The starting design was a 63-residue minibinder that lay with its first helix across a bacterial HIT family protein, supported by its second helix and its C-terminal end. All structures and effects on binding described here were predictions, obtained by evaluating modelled interfaces rather than by measurement.

The target sequence was: MSSIFTKIINGEIPAYKITEDNHFIAFLDNNPNAKGHTLCVPKQEINKLFDMEEGHYLELMKFSRKVAKALEKTVACKRVGVAVVGLEVPHVHVHLIPLNEMDEMRFQHKVSMAKEEFEALALAIKANL

The starting binder sequence was: QKYTLAELIQLLQILLDFYDEDPKYRKLFEEAAAEYREQTGNYGPKTPAEVRAAVDADAANVQ

Here is the predicted structure of the unmutated complex.
């Protein structure tokens, strides 16, 4: 059974996509901790971050850094927080969270965004890549 | 094809924004909502708005 992220990659379900290359995709988390909370995901379905082949792992980090810099240009924040967890969705995904307060790194801390706001934000981040 | 509750919450949240744009998304929404009701035992939410309210309340516990 493919993960929800593999279904996004394959176009089976929609996402607020920011950017994509042959190996990775970035899209907004639709249950965000903060406005601009972004997921960077390898297209290869791998459960644990540190089980990734070293070169592929480094390329994921390089891809994520590029997206994080675009996010910093787009969203007013003190910095971008980074986390990889994956206990509930066992497909590697790098969380990039625009931070102004520590609570924004707590996954119980959620914010709401309308569809139009998600769409506009994804385009704005992409424009700053 | 079964989802975990965390996956169902994420899937429903995105599909509630898109389900009326494509018949495949509507079909997937209906399947995910049915599975969500079965996994939670909550058969009260029938309309998309009711499903959104229930799912958003549960989403506070997803990591």

In the binder's first helix, Leu11, Ile14 and Phe18 covered a largely nonpolar patch formed by target Ile4, Ile13, Pro14 and Tyr16, while Glu21 formed a salt bridge with target Lys115. The binder's tail reached target Glu88 and Phe107. Each trial mutated the best design so far, called the parent.

The first trial changed isoleucine 14 to leucine and phenylalanine 18 to isoleucine. Ile14 had rested on target Pro14 and Asn30, and Phe18 on target Pro14, Tyr16 and Lys115. According to the prediction, the pair made the binder far worse at holding the target. No reliable binding arrangement emerged, suggesting that this patch required particular shapes as well as hydrophobicity.

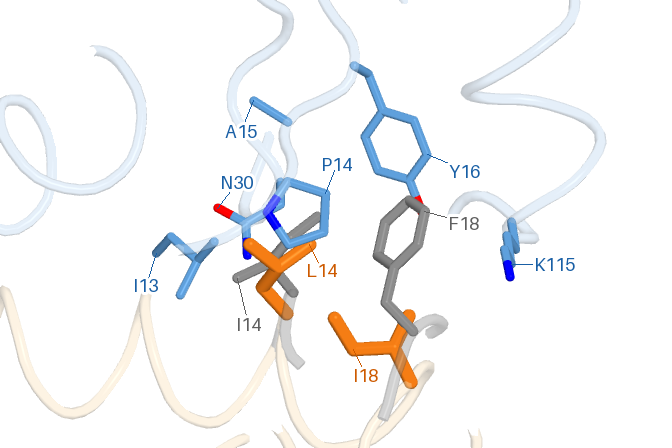
Isoleucine 14 to leucine and phenylalanine 18 to isoleucine, with old side chains gray, new ones orange, and target residues, including Pro14 and Tyr16, blue. Throughout, dashed lines are the polar contacts of just the one model drawn; the discussion ignores those that don't recur across predictions.

Trial 2 changed alanine 60 to lysine and asparagine 61 to glycine in the tail. Ala60 had grazed target Phe107 and Gln108, and Asn61 target Glu88. With these mutations, the binder likely ranked above the parent, and both were kept. Lys60 stayed peripheral, but Gly61 formed a backbone-to-backbone hydrogen bond with target Phe107, perhaps because glycine can adopt conformations that other residues resist.

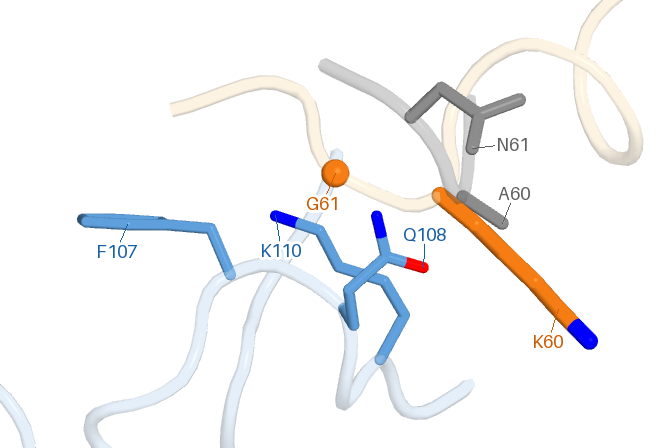
Asparagine 61 to glycine and alanine 60 to lysine, beside target Phe107, Gln108 and Lys110.

Trial 3 changed glutamine 10 to methionine and glutamate 21 to aspartate in the first helix. Gln10 had skimmed target Ile4, Phe5 and Val89, while Glu21 had paired with target Lys115 close to target Glu119. Predicted affinity improved, and this variant became the parent. Met10 settled against target Ile4 and Phe5, its backbone bonding to target Asn30, and Asp21 retained the salt bridge. Better nonpolar packing, less repulsion from Glu119, or both could have contributed.

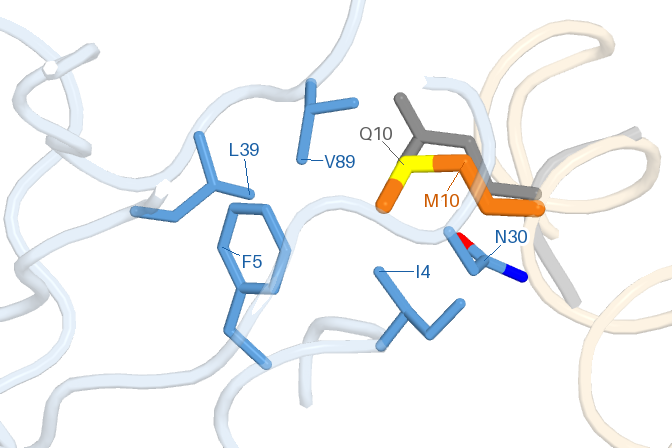
Glutamine 10 to methionine, near target Ile4, Phe5 and Asn30.

Trial 4 combined glutamine 1 to arginine, glutamate 7 to aspartate, glutamine 13 to leucine and alanine 59 to glycine. Glu7 had hydrogen-bonded to the backbone of target Ile4, and the Ala59 backbone to target Asn31; both glutamines had made only glancing contact. The modelled hold on the target was much poorer. Leu13 leaned on target Asn31, but the bonds from positions 7 and 59 disappeared. Aspartate was possibly too short, and glycine may have loosened the third helix.

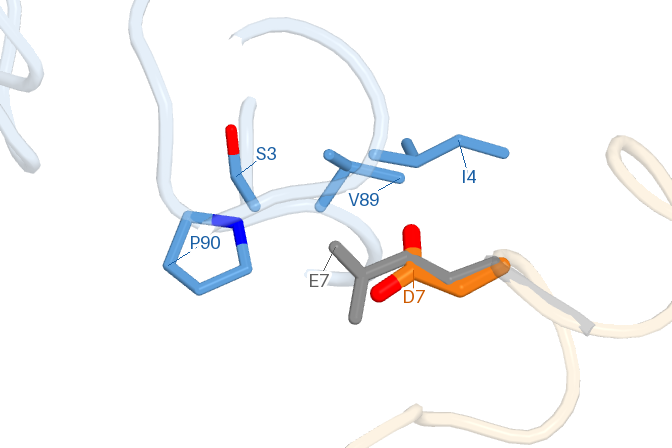
Glutamate 7 to aspartate, near target Ile4, Val89 and Pro90.

Trial 5 changed glutamine 1 to aspartate, glutamate 7 to tyrosine, lysine 24 to isoleucine and lysine 60 to arginine. Of these, only Glu7 had been closely engaged, at target Ile4 and Val89. The variant was predicted to rank far below the parent and could not be placed with confidence. Loss of the Glu7 hydrogen bond was one plausible cause.

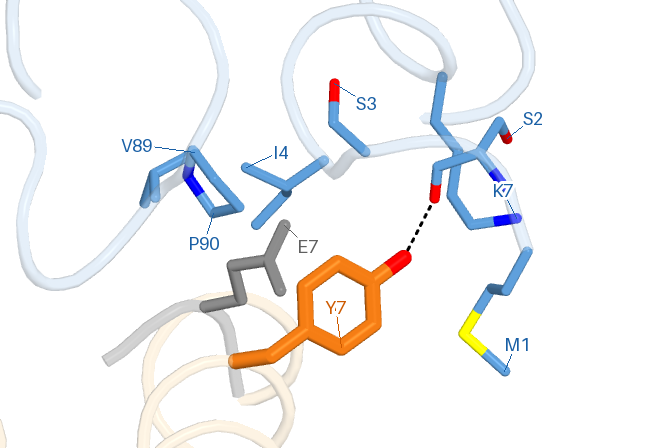
Glutamate 7 to tyrosine, with target Ile4, Lys7 and Val89.

Trial 6 changed methionine 10 to glutamine and aspartate 17 to proline. Met10 had covered target Ile4 and Phe5, and Asp17 had hydrogen-bonded to target Tyr16. Computed affinity declined sharply. Gln10 made only light contact, and although the Pro17 backbone bonded to target Lys115, the Tyr16 bond was gone. Proline, which lacks an amide hydrogen, may also have distorted the first helix.

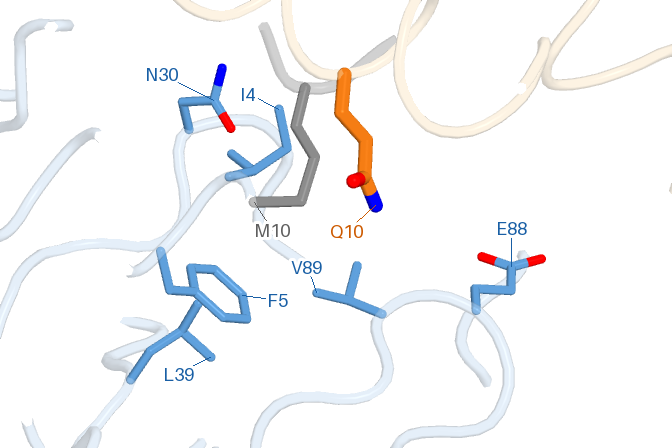
Methionine 10 to glutamine, near target Ile4, Phe5 and Val89.

Trial 7 changed glutamine 1 to phenylalanine and phenylalanine 18 to glycine. Gln1 had brushed target Met1, whereas Phe18 had lain against target Pro14, Tyr16 and Lys115. The prediction was a far weaker grip. Phe1 remained marginal, Gly18 made no lasting contact, and the binder's Asp21 lost its salt bridge. Binder Tyr19 moved against target Pro14 and Lys115 but apparently could not replace the missing ring.

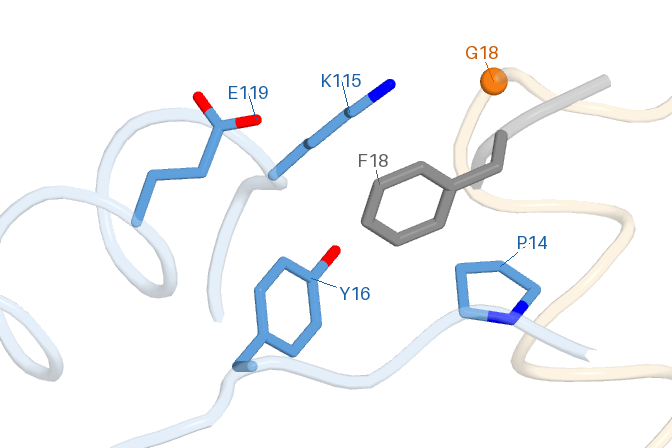
Phenylalanine 18 to glycine, beside target Pro14, Tyr16 and Lys115.

Trial 8 changed aspartate 17 to methionine and lysine 60 to isoleucine. Asp17 had bonded to target Tyr16, and Lys60 had sat loosely by target Phe107, Gln108 and Lys110. With these mutations, the binder likely ranked below the parent. Met17 contacted target Tyr16, Lys115 and Phe118, and Ile60 met target Gln108, but the added packing seemingly did not repay the lost hydrogen bonding.

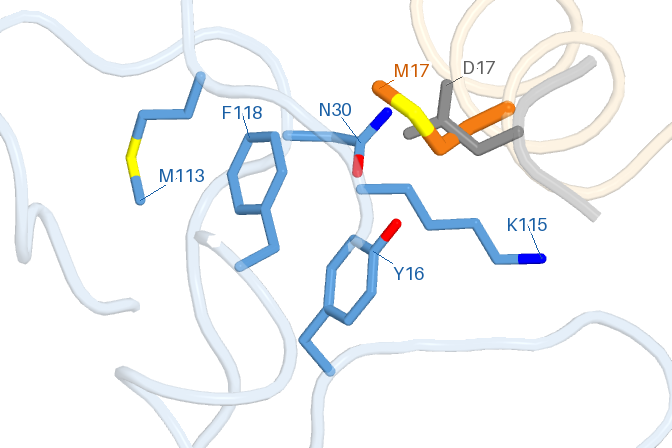
Aspartate 17 to methionine, among target Tyr16, Lys115 and Phe118.

Trial 9 changed glutamine 1 to serine, lysine 2 to glycine, tyrosine 3 to leucine and valine 62 to isoleucine. The first two residues had been largely free, Tyr3 had rested on target Lys7, and the Val62 backbone had bonded to target Lys110. Predicted affinity rose, and all four mutations were carried forward. Leu3 contacted target Ser3 as well as Lys7, while Ile62 touched the target only lightly. Binder Thr4 and Glu7 gained packing against target Pro90, and binder Gln63 bonded to the backbone of target Leu87, suggesting that both ends were better seated.

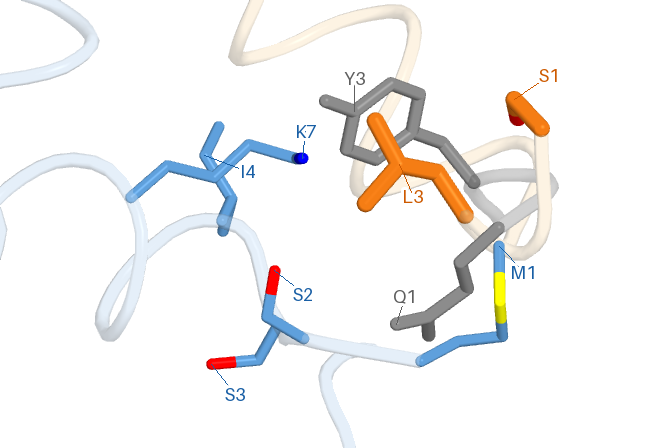
Tyrosine 3 to leucine and glutamine 1 to serine, near target Met1, Ser3 and Lys7.

Trial 10 changed glutamate 7 to asparagine, leucine 11 to phenylalanine, leucine 15 to lysine and phenylalanine 18 to leucine. Glu7 had engaged target Ile4 and Pro90, the leucines had faced target Ile13, and Phe18 had covered target Pro14 and Tyr16. According to the prediction, the binder held the target far less well. With no dependable model of the complex, the loss could not be traced to a particular contact.

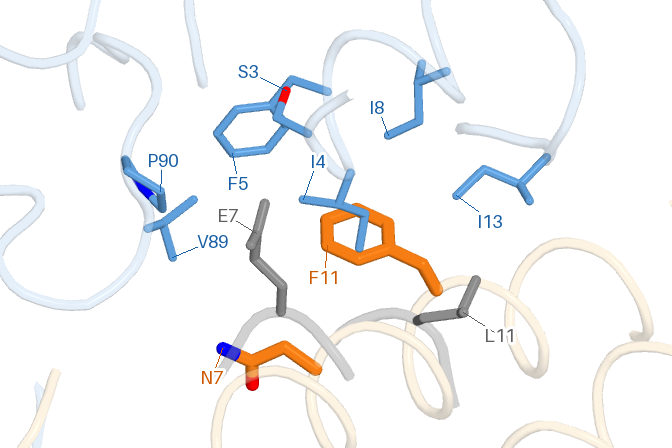
Glutamate 7 to asparagine and leucine 11 to phenylalanine, with the variant overlaid on the parent's pose near target Ile4, Ile13 and Pro90.

Trial 11 changed glycine 2 to valine, glutamate 7 to phenylalanine, isoleucine 62 to lysine and glutamine 63 to valine. Gly2 and Ile62 had been peripheral, but Glu7 had bonded to target Ile4, and Gln63 had lain against target Val85 and Phe107 while bonding to target Leu87, His93 and His95. The variant likely fell far below the parent. Phe7 met target Met1, Ile4 and Lys7 without a hydrogen bond, and the other new residues were disengaged, so anchoring probably suffered at both ends.

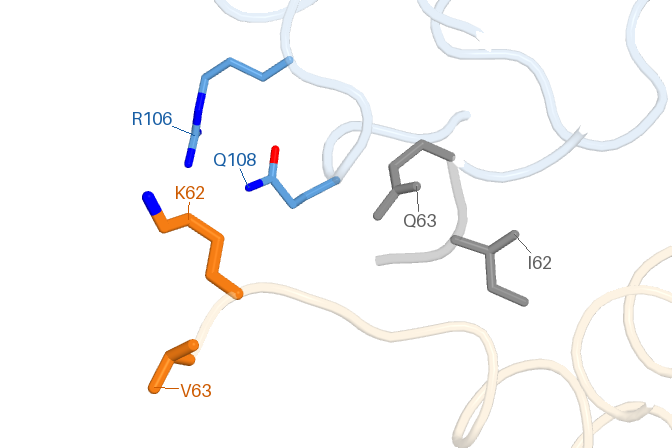
Glutamine 63 to valine and isoleucine 62 to lysine, with the parent overlaid on the new pose near target Arg106 and Gln108.

Trial 12 changed phenylalanine 18 to leucine and glycine 61 to serine. Phe18 had spanned target Pro14, Tyr16 and Lys115, and Gly61 had bonded to target Phe107. Expected affinity dropped steeply. Leu18 reached only Pro14, and Ser61 had no stable contact. Leucine probably offered too little surface, while serine may have disfavored the tail's bound conformation.

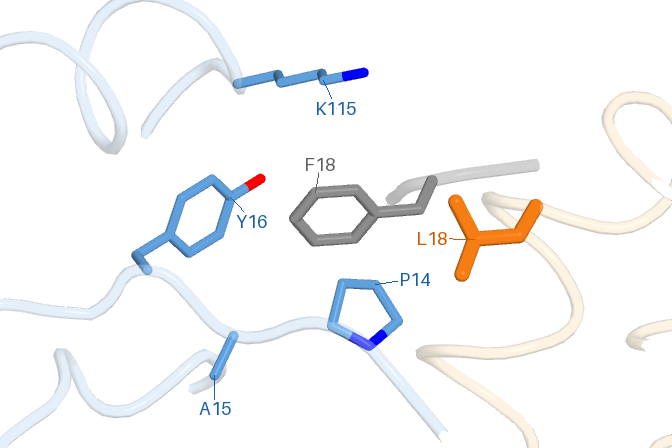
Phenylalanine 18 to leucine, beside target Pro14, Ala15, Tyr16 and Lys115.

Trial 13 changed aspartate 21 to glutamate and alanine 59 to glycine. Asp21 had paired with target Lys115, and the Ala59 backbone with target Asn31. The binder was predicted to hold the target much less firmly. Glu21 kept the salt bridge but approached the like charge of target Glu119, Gly59 only brushed target Lys110, and binder Gly61 lost its bond to target Phe107. Repulsion and a more mobile tail were both plausible causes.

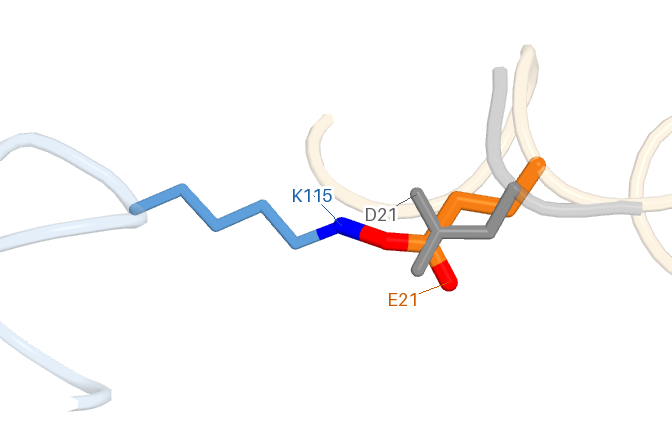
Aspartate 21 to glutamate, opposite target Lys115.

Trial 14 changed alanine 6 to phenylalanine and glutamine 13 to asparagine, first-helix residues that had rested on target Glu88 and Asn31, respectively. With this pair, the binder likely ranked far beneath the parent. Phe6 additionally reached target Val89, but Asn13 merely skimmed target Asn30, and packing against target Pro90 was lost. The bulky ring may have shifted the helix, or the shorter amide may have lacked reach.

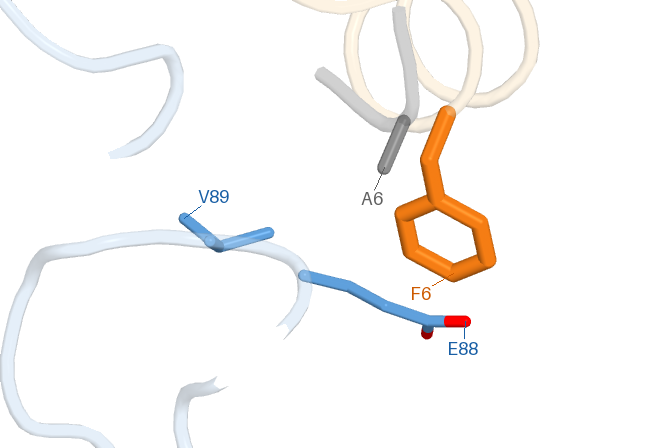
Alanine 6 to phenylalanine, against target Glu88 and Val89.

Trial 15 changed aspartate 21 to glutamate and isoleucine 62 to valine. Asp21 had paired with target Lys115, and Ile62 had grazed target Glu88, Val89, Phe107 and Lys110. Computed affinity declined. The salt bridge persisted, the Val62 backbone bonded to target Lys110, and binder Leu3 left target Ser3. These contacts did not clearly explain the result.

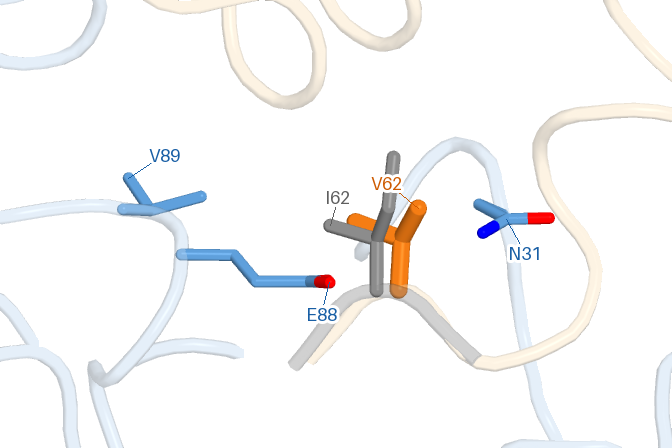
Isoleucine 62 to valine, near target Asn31, Glu88 and Val89.

Trial 16 changed leucine 15 to isoleucine and isoleucine 62 to threonine. Both had made light contacts, Leu15 with target Ile13 and Ile62 around target Val89. In the prediction, the pair weakened the binder's hold. Ile15 engaged target Ile13 more closely, but Thr62 lay free and binder Gly61 lost its backbone bond. A larger nonpolar residue at 62 may have helped to position the tail.

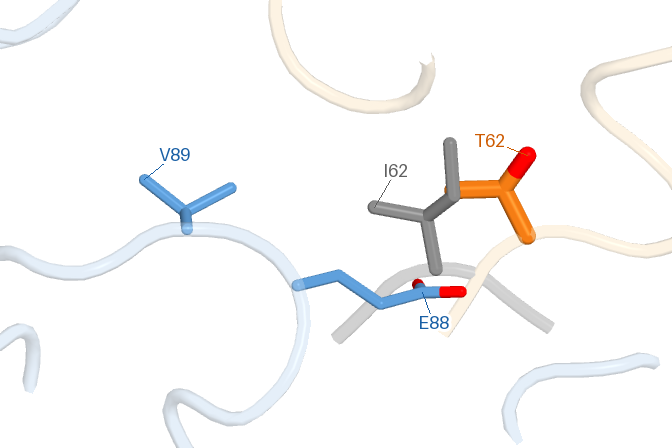
Isoleucine 62 to threonine, near target Glu88 and Val89.

Trial 17 changed glutamine 39 to arginine and lysine 60 to leucine. Gln39, in the second helix, had no persistent partner on the target, whereas Lys60 had leaned on target Gln108 and made a backbone hydrogen bond to it. The variant likely ranked above the parent and replaced it. Arg39 stayed off the interface, Leu60 made only slight contact, binder Phe18 gained target Ala15, and binder Ala59 lost its bond to target Asn31. The contacts offered no clear reason for the gain.

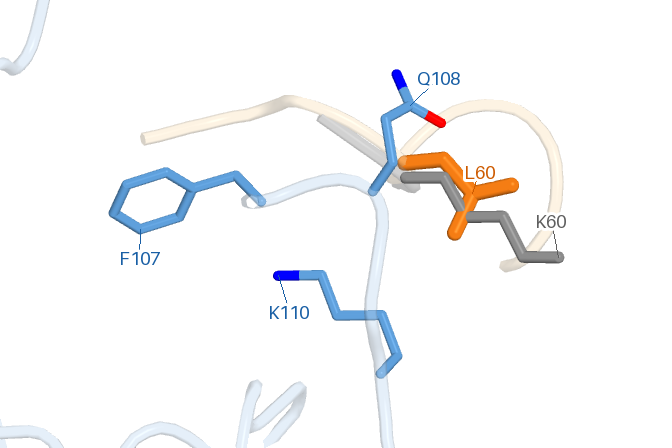
Lysine 60 to leucine, beside target Phe107, Gln108 and Lys110.

Trial 18 changed glutamine 13 to asparagine and isoleucine 62 to alanine. Gln13 had rested on target Asn31, and Ile62 had lain loosely near target Val89 and Phe107. Predicted affinity fell greatly. Asn13 hydrogen-bonded to target Asn30, but Ala62 was disengaged and binder Gly61 lost its bond to target Phe107. The new polar contacts apparently could not offset the losses.

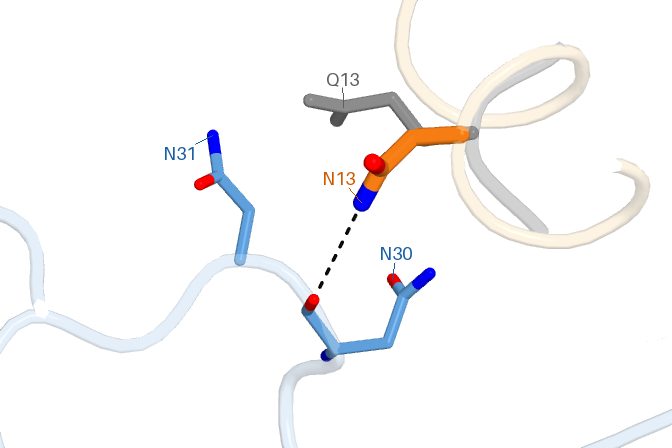
Glutamine 13 to asparagine, beside target Asn30 and Asn31.

Trial 19 changed methionine 10 to glutamine and isoleucine 62 to alanine. Met10 had covered target Ile4 and Phe5, while Ile62 had skimmed the surface around target Val89. The binder was predicted to hold the target less well. Gln10 retained Ile4 but not Phe5, a loss of nonpolar packing that may have mattered, and the Ala62 backbone bonded to target His95. The milder decline hinted that Asn13 had contributed to the preceding, larger one.

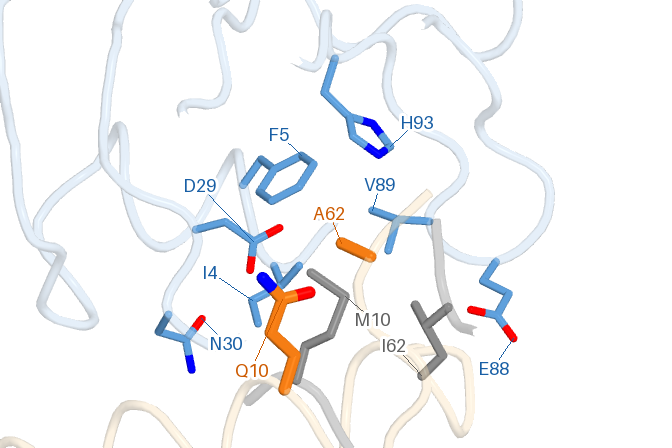
Methionine 10 to glutamine and isoleucine 62 to alanine, with target Ile4, Phe5, Val89 and His93.

The best design came from trial 17 and was predicted to bind far better than the start. It carried Ser1, Gly2, Leu3, Met10, Asp21, Arg39, Leu60, Gly61 and Ile62.

Its sequence was: SGLTLAELIMLLQILLDFYDDDPKYRKLFEEAAAEYRERTGNYGPKTPAEVRAAVDADALGIQ

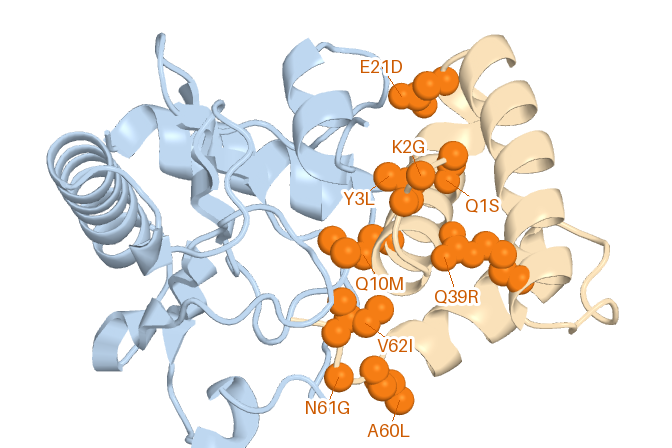
The final complex, with the target pale blue, the binder pale orange, and side chains that differ from the start as orange spheres.

Because every trial combined mutations, preferences at single positions remained inferences. The predictions favored a first helix with a closely fitted nonpolar face: Met10 on target Ile4 and Phe5, Leu11 on target Ile13, Ile14 on target Ile4 and Pro14, and the aromatic Phe18 across target Pro14 to Tyr16. Around this face they favored polar residues of particular lengths: glutamate at 7 for the backbone of target Ile4, glutamine at 13 for target Asn31, and aspartates at 17 and 21 for target Tyr16 and Lys115, respectively. The tail supplied a second anchor, with Gly61 bonded to target Phe107, isoleucine at 62, and Gln63 against target Val85, Phe107, His93 and His95.

The predictions disfavored variants that shrank binder residues 13, 18 or 62, replaced the acids at 7 or 17, lengthened the acid at 21, or restored a polar side chain at 10. Variants with a bulky ring at 6, proline at 17 or glycine at 59 also fared poorly. Added contacts alone did not ensure better predicted binding, which was generally best when the helix and the tail were seated together.